# A nanobody interface on BLOC-1 subunit 6

The target was biogenesis of lysosome-related organelles complex 1 (BLOC-1) subunit 6 from Nephila pilipes, possibly represented here by a single domain. The site combined a helical face near its N terminus with a later loop and the helix ends flanking that loop.

Target sequence: MDSDCSDEDMSSSVNEVSAVLSRIRDFDVSNVDNEIDNLIHFDKCLEISENLDKFIEDINEFNLTNVDYLNKKALILELALKCSKRLNVLNHHELQQHLNHKDHELHLLKERLTAIENKLITAAEIQPINPTPKTNKIKRNKISPLKQQGKKAKLTNQSSPQLLSS

Starting nanobody (VHH), 122 residues: QVQLVESGGGSAQPGGSLRLSCAVSGSGFDVYAAGWFRQAPGKQRELVARIRGNRSRTNYADSVKGRFTISRDNGWNTVYLQSNSLKPEDSAVYYCNVLVIDIDDLDVYDYWGQGTQVTVSS

Backbone model:
Amino acid sequence: MDSDCSDEDMSSSVNEVSAVLSRIRDFDVSNVDNEIDNLIHFDKCLEISENLDKFIEDINEFNLTNVDYLNKKALILELALKCSKRLNVLNHHELQQHLNHKDHELHLLKERLTAIENKLITAAEIQPINPTPKTNKIKRNKISPLKQQGKKAKLTNQSSPQLLSS
Amino acid sequence: QVQLVESGGGSAQPGGSLRLSCAVSGSGFDVYAAGWFRQAPGKQRELVARIRGNRSRTNYADSVKGRFTISRDNGWNTVYLQSNSLKPEDSAVYYCNVLVIDIDDLDVYDYWGQGTQVTVSS
């Protein structure tokens, strides 16, 4: 619908302003603060962070000098900062889990490579230089150091607490 | 109280330019938005341009897009309408309108100026 410039344009601006002012007045800082403290999923934290950022953009359209509104704006900004810090913590945790998974895959691959190399050595010893049916010498295995990685204390996600509270 | 004083009207030739100003004075309010309206004889008042918020979001009537520019200073003390490439059809009384938030009751009010005449010769 192609809108014309009707008197409703100013009414829509009044409704927009009144809606933002009501949202600021009714915003429950304590409830959102508790919600942030209990966030454990990155996607949910991101959603709240984006909602707070959008709300702050709407608030920043005002040069409101009322002291109670300025105090409430400051509290909302503090929540946005807290949420951003929580988001960073959750992101770091996800990255660490991803790295641990890749480290485990690498360990399994090294074990498999060692097993394949041992089979090749054994196959070479079945065809000895002396084709006597007895006593083959065991060749030195260049990949012996890889077995020590299997004895490392693999991280079982025990190195960091899962909940970081402020 | 809010007081609005328009200025900058007058006569122009077709293709000329005028800059309208709306001085906003008083205390006890914060300005959120402003607009310029115009009314030609025998016609209804129409929105010409609107500016709102700290990011200075603007809207224009189709008849003035590309020719008129609304702007403001940082403190909302003055709202401007730069009117270029004027046509005889732009002849009208131009009114400033502002939306304010009263700092005590936090309600929204609008205020109108007395108007300033713009006349473009045919």

All structures and outcomes described here were computed, and none was measured experimentally. Numbering ran sequentially along each chain, without an antibody numbering scheme.

On the target, the helical face presented hydrophobic M10, V14, V17 and L21 among polar D9, S13, E16 and S18, while the second patch ran from N60 to Y69. The binder's CDR3 and CDR1 reached both patches, and CDR2 approached acidic residues, including target E61. Each trial made one replacement in the current lead, the best design up to that point.

## CDR3 along the target surface

In trial 1, L106Q left predicted affinity about the same. Binder L106 had packed against target N66 and Y69, whereas glutamine kept only the N66 contact. The hydrophobic contact with Y69 therefore appeared to contribute little. The starting design remained the current lead.

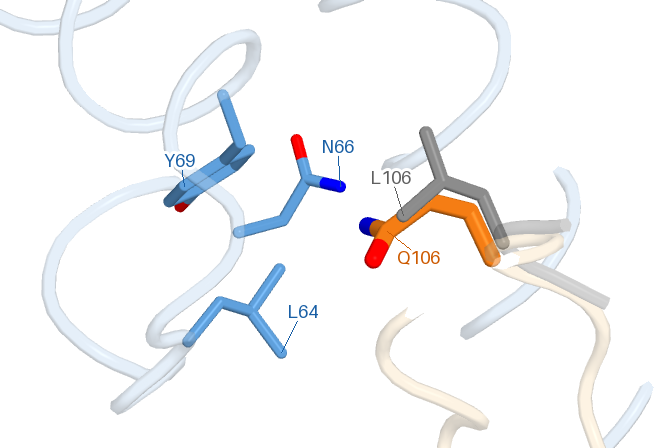
L106Q is shown with target L64, N66 and Y69, with the old side chain in gray, the new one in orange and target residues in blue. The close-ups each come from a single predicted structure, whose polar contacts are dashed; the description keeps to bonds found in a majority of the models.

Trial 2, D105N, was predicted to strengthen binding and was carried forward. Neither aspartate nor asparagine at this CDR3 position touched the target consistently, so direct contacts did not explain the gain. Removing a negative charge from an acidic loop may have eased repulsion within the loop or from the acidic site.

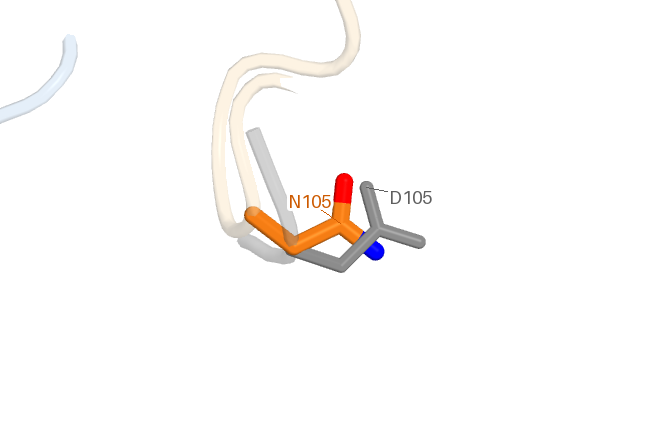
D105N is shown with no target residue close enough to be drawn.

With N97Y in trial 3, predicted affinity fell, and asparagine was retained. Both side chains packed against target M10 from the base of CDR3, but binder R50 lost its own contact with that methionine. A large, rigid aromatic ring may have fitted poorly among the residues surrounding M10.

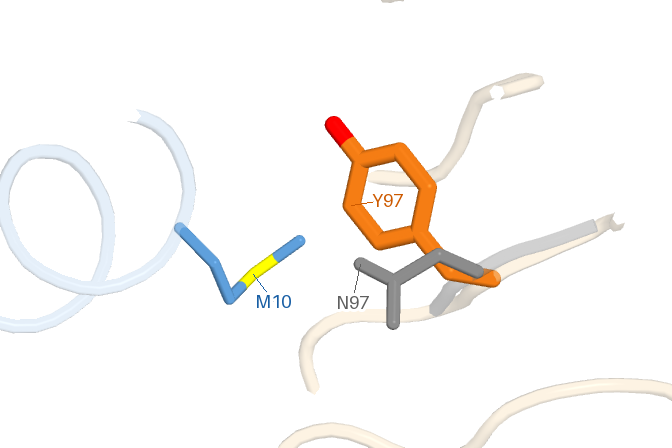
N97Y is shown beside target M10.

V108P, in trial 4, ranked higher and became the current lead. Binder V108 had packed against target V14 and V17, and proline preserved these contacts while also reaching S18. Its compact nonpolar ring plausibly suited the valines on the helix and may have steadied CDR3. The gain came despite the loss of packing between binder R50 and target M10.

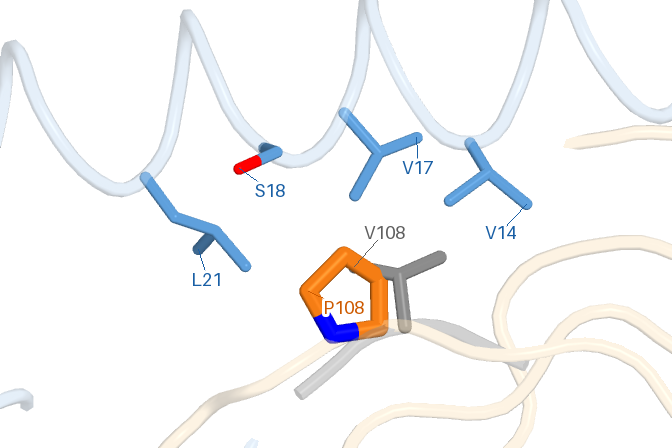
V108P is shown against target V14, V17, S18 and L21.

In trial 5, P108Q was predicted to weaken binding sharply, so proline stayed. Glutamine still touched target V17 and formed a hydrogen bond with S18, but no longer packed on V14. Binder Y32, L99 and I101 also lost contact with target E61, V17 and F62, respectively. New contacts from binder R50 and L106 did not compensate, suggesting that close nonpolar packing here was worth more than an added hydrogen bond.

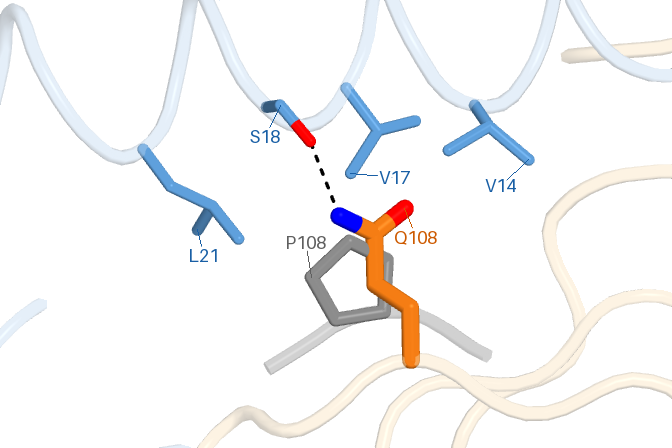
P108Q is shown against target V14, V17, S18 and L21.

## CDR1 and CDR2 around target E61

Trial 6, Y32P, produced a far poorer predicted binder and was discarded. In CDR1, tyrosine had bridged the two patches by packing on target V17, E61 and F62. Proline kept V17 and F62, but the pose shifted. The hydrogen bonds of binder N54 were rearranged, R55 lost its backbone bond to target E61, and CDR3 made new backbone bonds to target N66 and V67. Both the missing aromatic ring and proline's backbone restriction may have contributed.

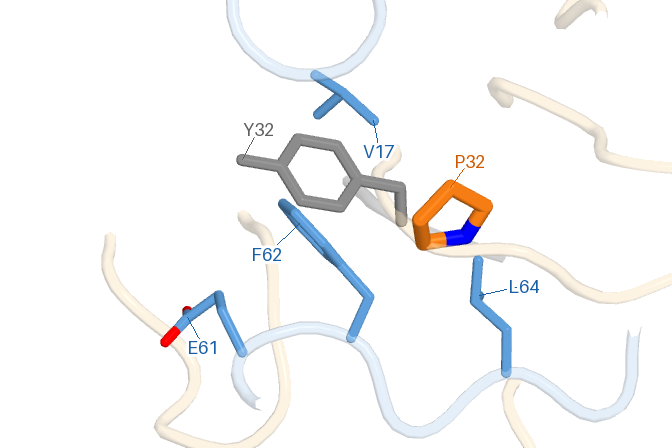
Y32P is shown with target V17, E61, F62 and L64.

R55P ranked lower in trial 7 and was not kept. Binder R55, in CDR2, had engaged target E61 through packing, a salt bridge and a backbone hydrogen bond, while proline made no lasting target contact. Neighboring N54 also lost part of its hold on target E61 and F62. Proline has no backbone NH to donate, which probably disturbed the way this turn held the glutamate.

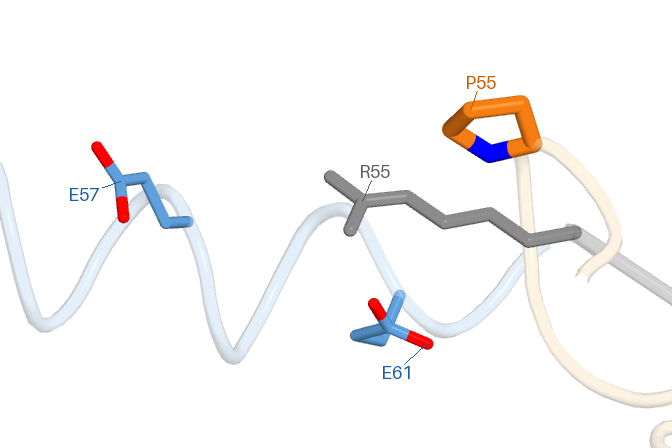
R55P is shown near target E57 and E61.

## The tip of CDR3 and the loop bases

In trial 8, D104L made no appreciable difference to predicted affinity, and the current lead stood. Both residues bonded to target N66 through the binder's backbone, which plausibly explained the tolerance of such different side chains. Removing negative charge from CDR3 was thus not always enough for a gain.

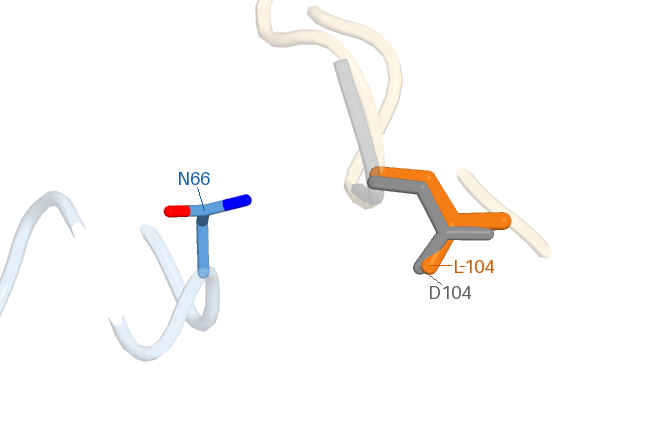
D104L is shown beside target N66.

N97I ranked about level with the current lead in trial 9 and was not adopted. Isoleucine, like asparagine, packed on target M10. Nearby contacts were redistributed: binder R50 regained M10, for example, while L99 lost target S13. Together with the tyrosine result, this suggested that moderate size mattered more than polarity at position 97.

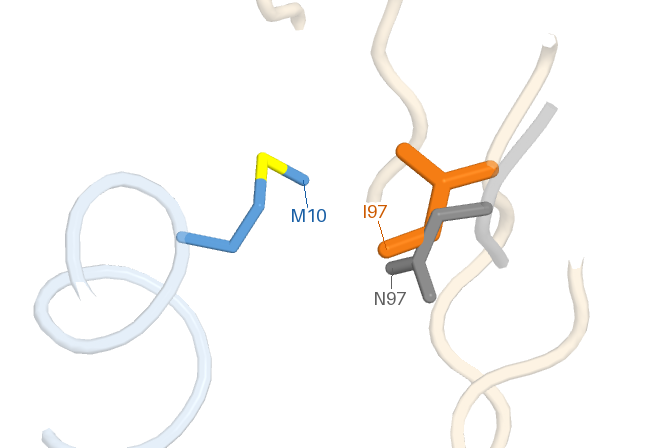
N97I is shown beside target M10.

Predicted affinity rose with A33G in trial 10, and this variant became the current lead. Neither residue made a steady target contact, and the only contact change was that binder L99 stopped packing on target V17. The contacts did not account for the improvement, although glycine may have given CDR1 more freedom to position neighboring Y32.

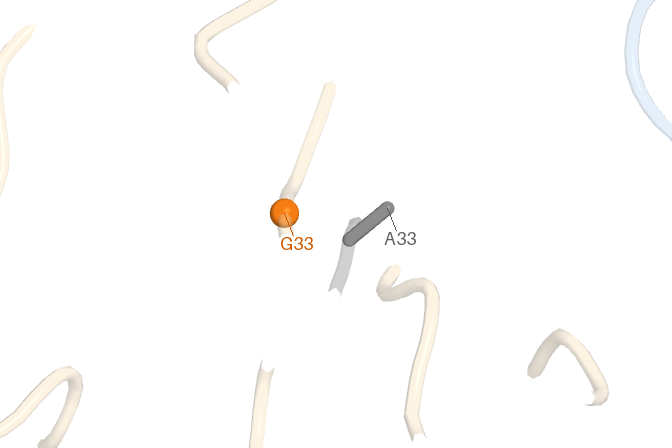
A33G is shown with no target residue near enough to appear.

## CDR contacts across the target loop and helix

Trial 11, R55K, left the ranking essentially unchanged, and arginine was retained. Lysine preserved the packing and backbone hydrogen bond with target E61, but not the salt bridge. That bridge therefore seemed dispensable, and the penalty for proline more likely reflected lost backbone bonding and packing. Lysine remained positively charged, so the value of charge itself was unresolved.

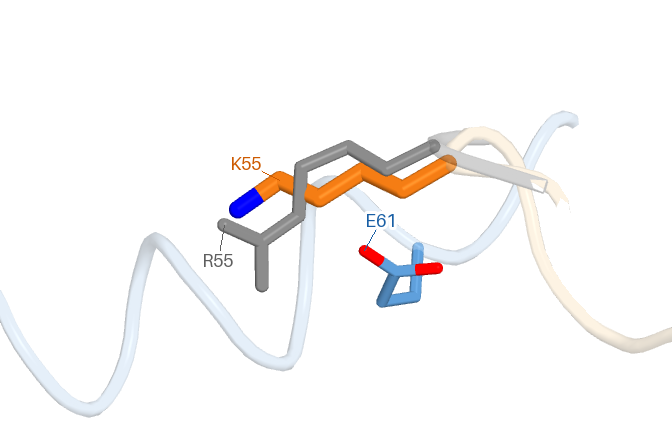
R55K is shown beside target E61.

D30A, in trial 12, ranked far lower and was discarded. Binder D30, in CDR1, had packed on target L64 and T65 and hydrogen-bonded to both the backbone and side chain of T65. Alanine could not make these bonds and only grazed target L21, N63 and L64. The pose shifted, separating binder N97 from target M10 and binder I103 from target T65. The aspartate thus appeared to anchor the nanobody's orientation.

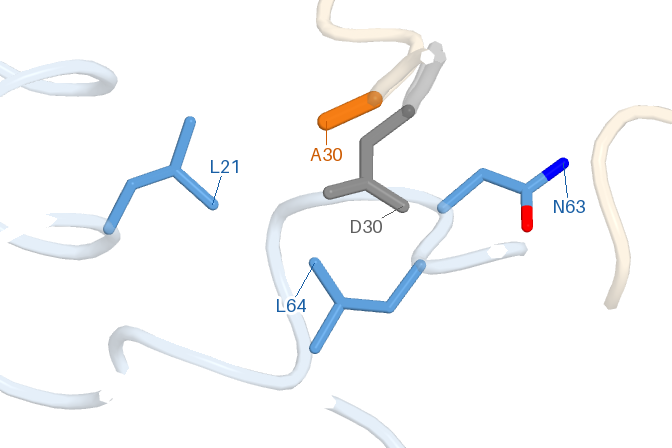
D30A is shown with target L21, N63 and L64, with the old binder laid onto the new pose.

In trial 13, Y32S was predicted to weaken binding, and tyrosine stayed. Serine lost target E61 and only brushed V17 and F62. Because serine lacks proline's backbone restriction, this result pointed to the value of the large ring itself between the helix and loop.

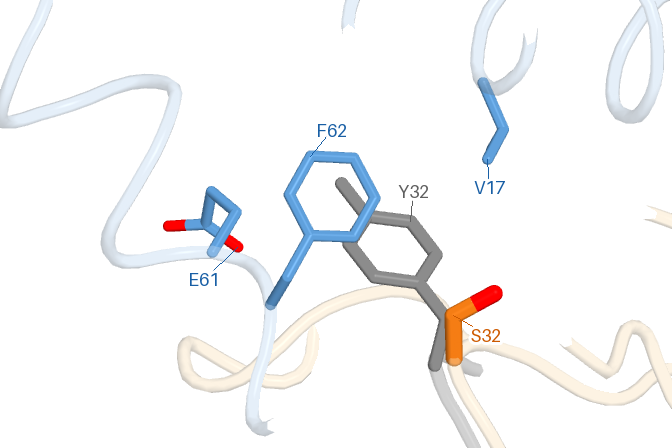
Y32S is shown with target V17, E61 and F62.

Predicted affinity fell steeply with D30Y in trial 14, and it was not kept. The variant could not be placed on the target with confidence, so no new contacts could be assigned. As with alanine, losing the carboxylate that bonded to target T65 was a likely cause, perhaps compounded by tyrosine's bulk.

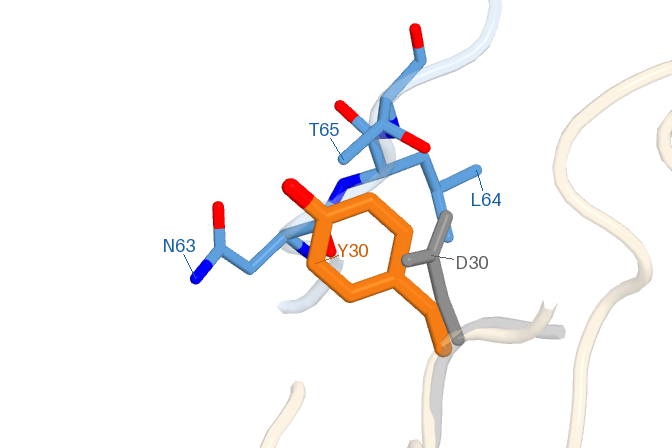
D30Y is shown near target N63, L64 and T65, with the variant laid onto the earlier design's pose.

Trial 15, D110W, gave a comparable predicted binder and did not displace the current lead. Binder D110, in CDR3, had packed on target M10. Tryptophan kept that contact, reached S13 and hydrogen-bonded to the M10 backbone. However, binder N97 lost target M10 and L99 lost V14, so the larger side chain seemed to trade one set of contacts for another.

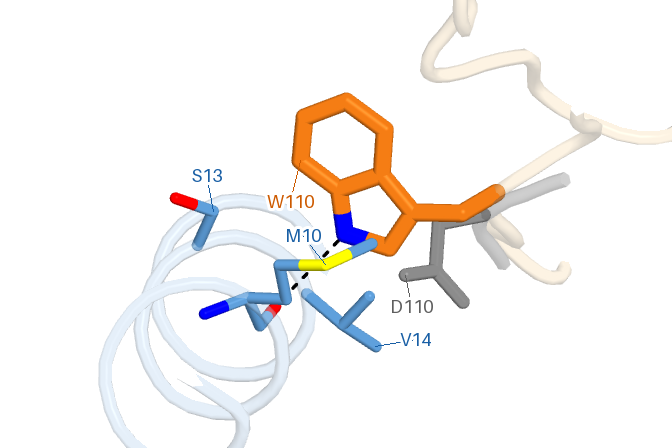
D110W is shown against target M10, S13 and V14.

## The assembled interface

The best design carried A33G+D105N+V108P. It ranked far higher than the starting nanobody, and its predicted interface was moderately confident.

Final sequence: QVQLVESGGGSAQPGGSLRLSCAVSGSGFDVYGAGWFRQAPGKQRELVARIRGNRSRTNYADSVKGRFTISRDNGWNTVYLQSNSLKPEDSAVYYCNVLVIDIDNLDPYDYWGQGTQVTVSS

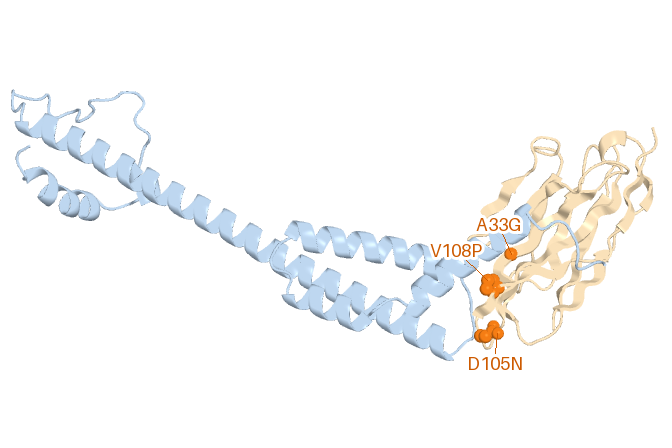
The whole final complex is shown with the target in pale blue, the binder in pale orange and the side chains that differ from the start as orange spheres.

Against the target loop, the predictions favored aspartate at binder position 30, bonded to target T65, and tyrosine at 32, spanning target V17, E61 and F62. At binder position 55 they accepted arginine or lysine, each packing on target E61 and bonding to it through the backbone. On the helix they favored a compact nonpolar residue at 108, with proline best among those tried against target V14, V17 and S18, and a medium-sized residue at 97 beside target M10. Binder N54 and I101 also made extensive modelled contacts, but were never varied.

Away from direct contact, the predictions preferred glycine at binder position 33 and asparagine at 105, while 104, 106 and 110 tolerated the replacements tried without benefit. They argued against alanine or tyrosine at 30, serine at 32, proline at 32 or 55, a bulky aromatic ring at 97, and exchanging the nonpolar packing at 108 for a longer polar side chain.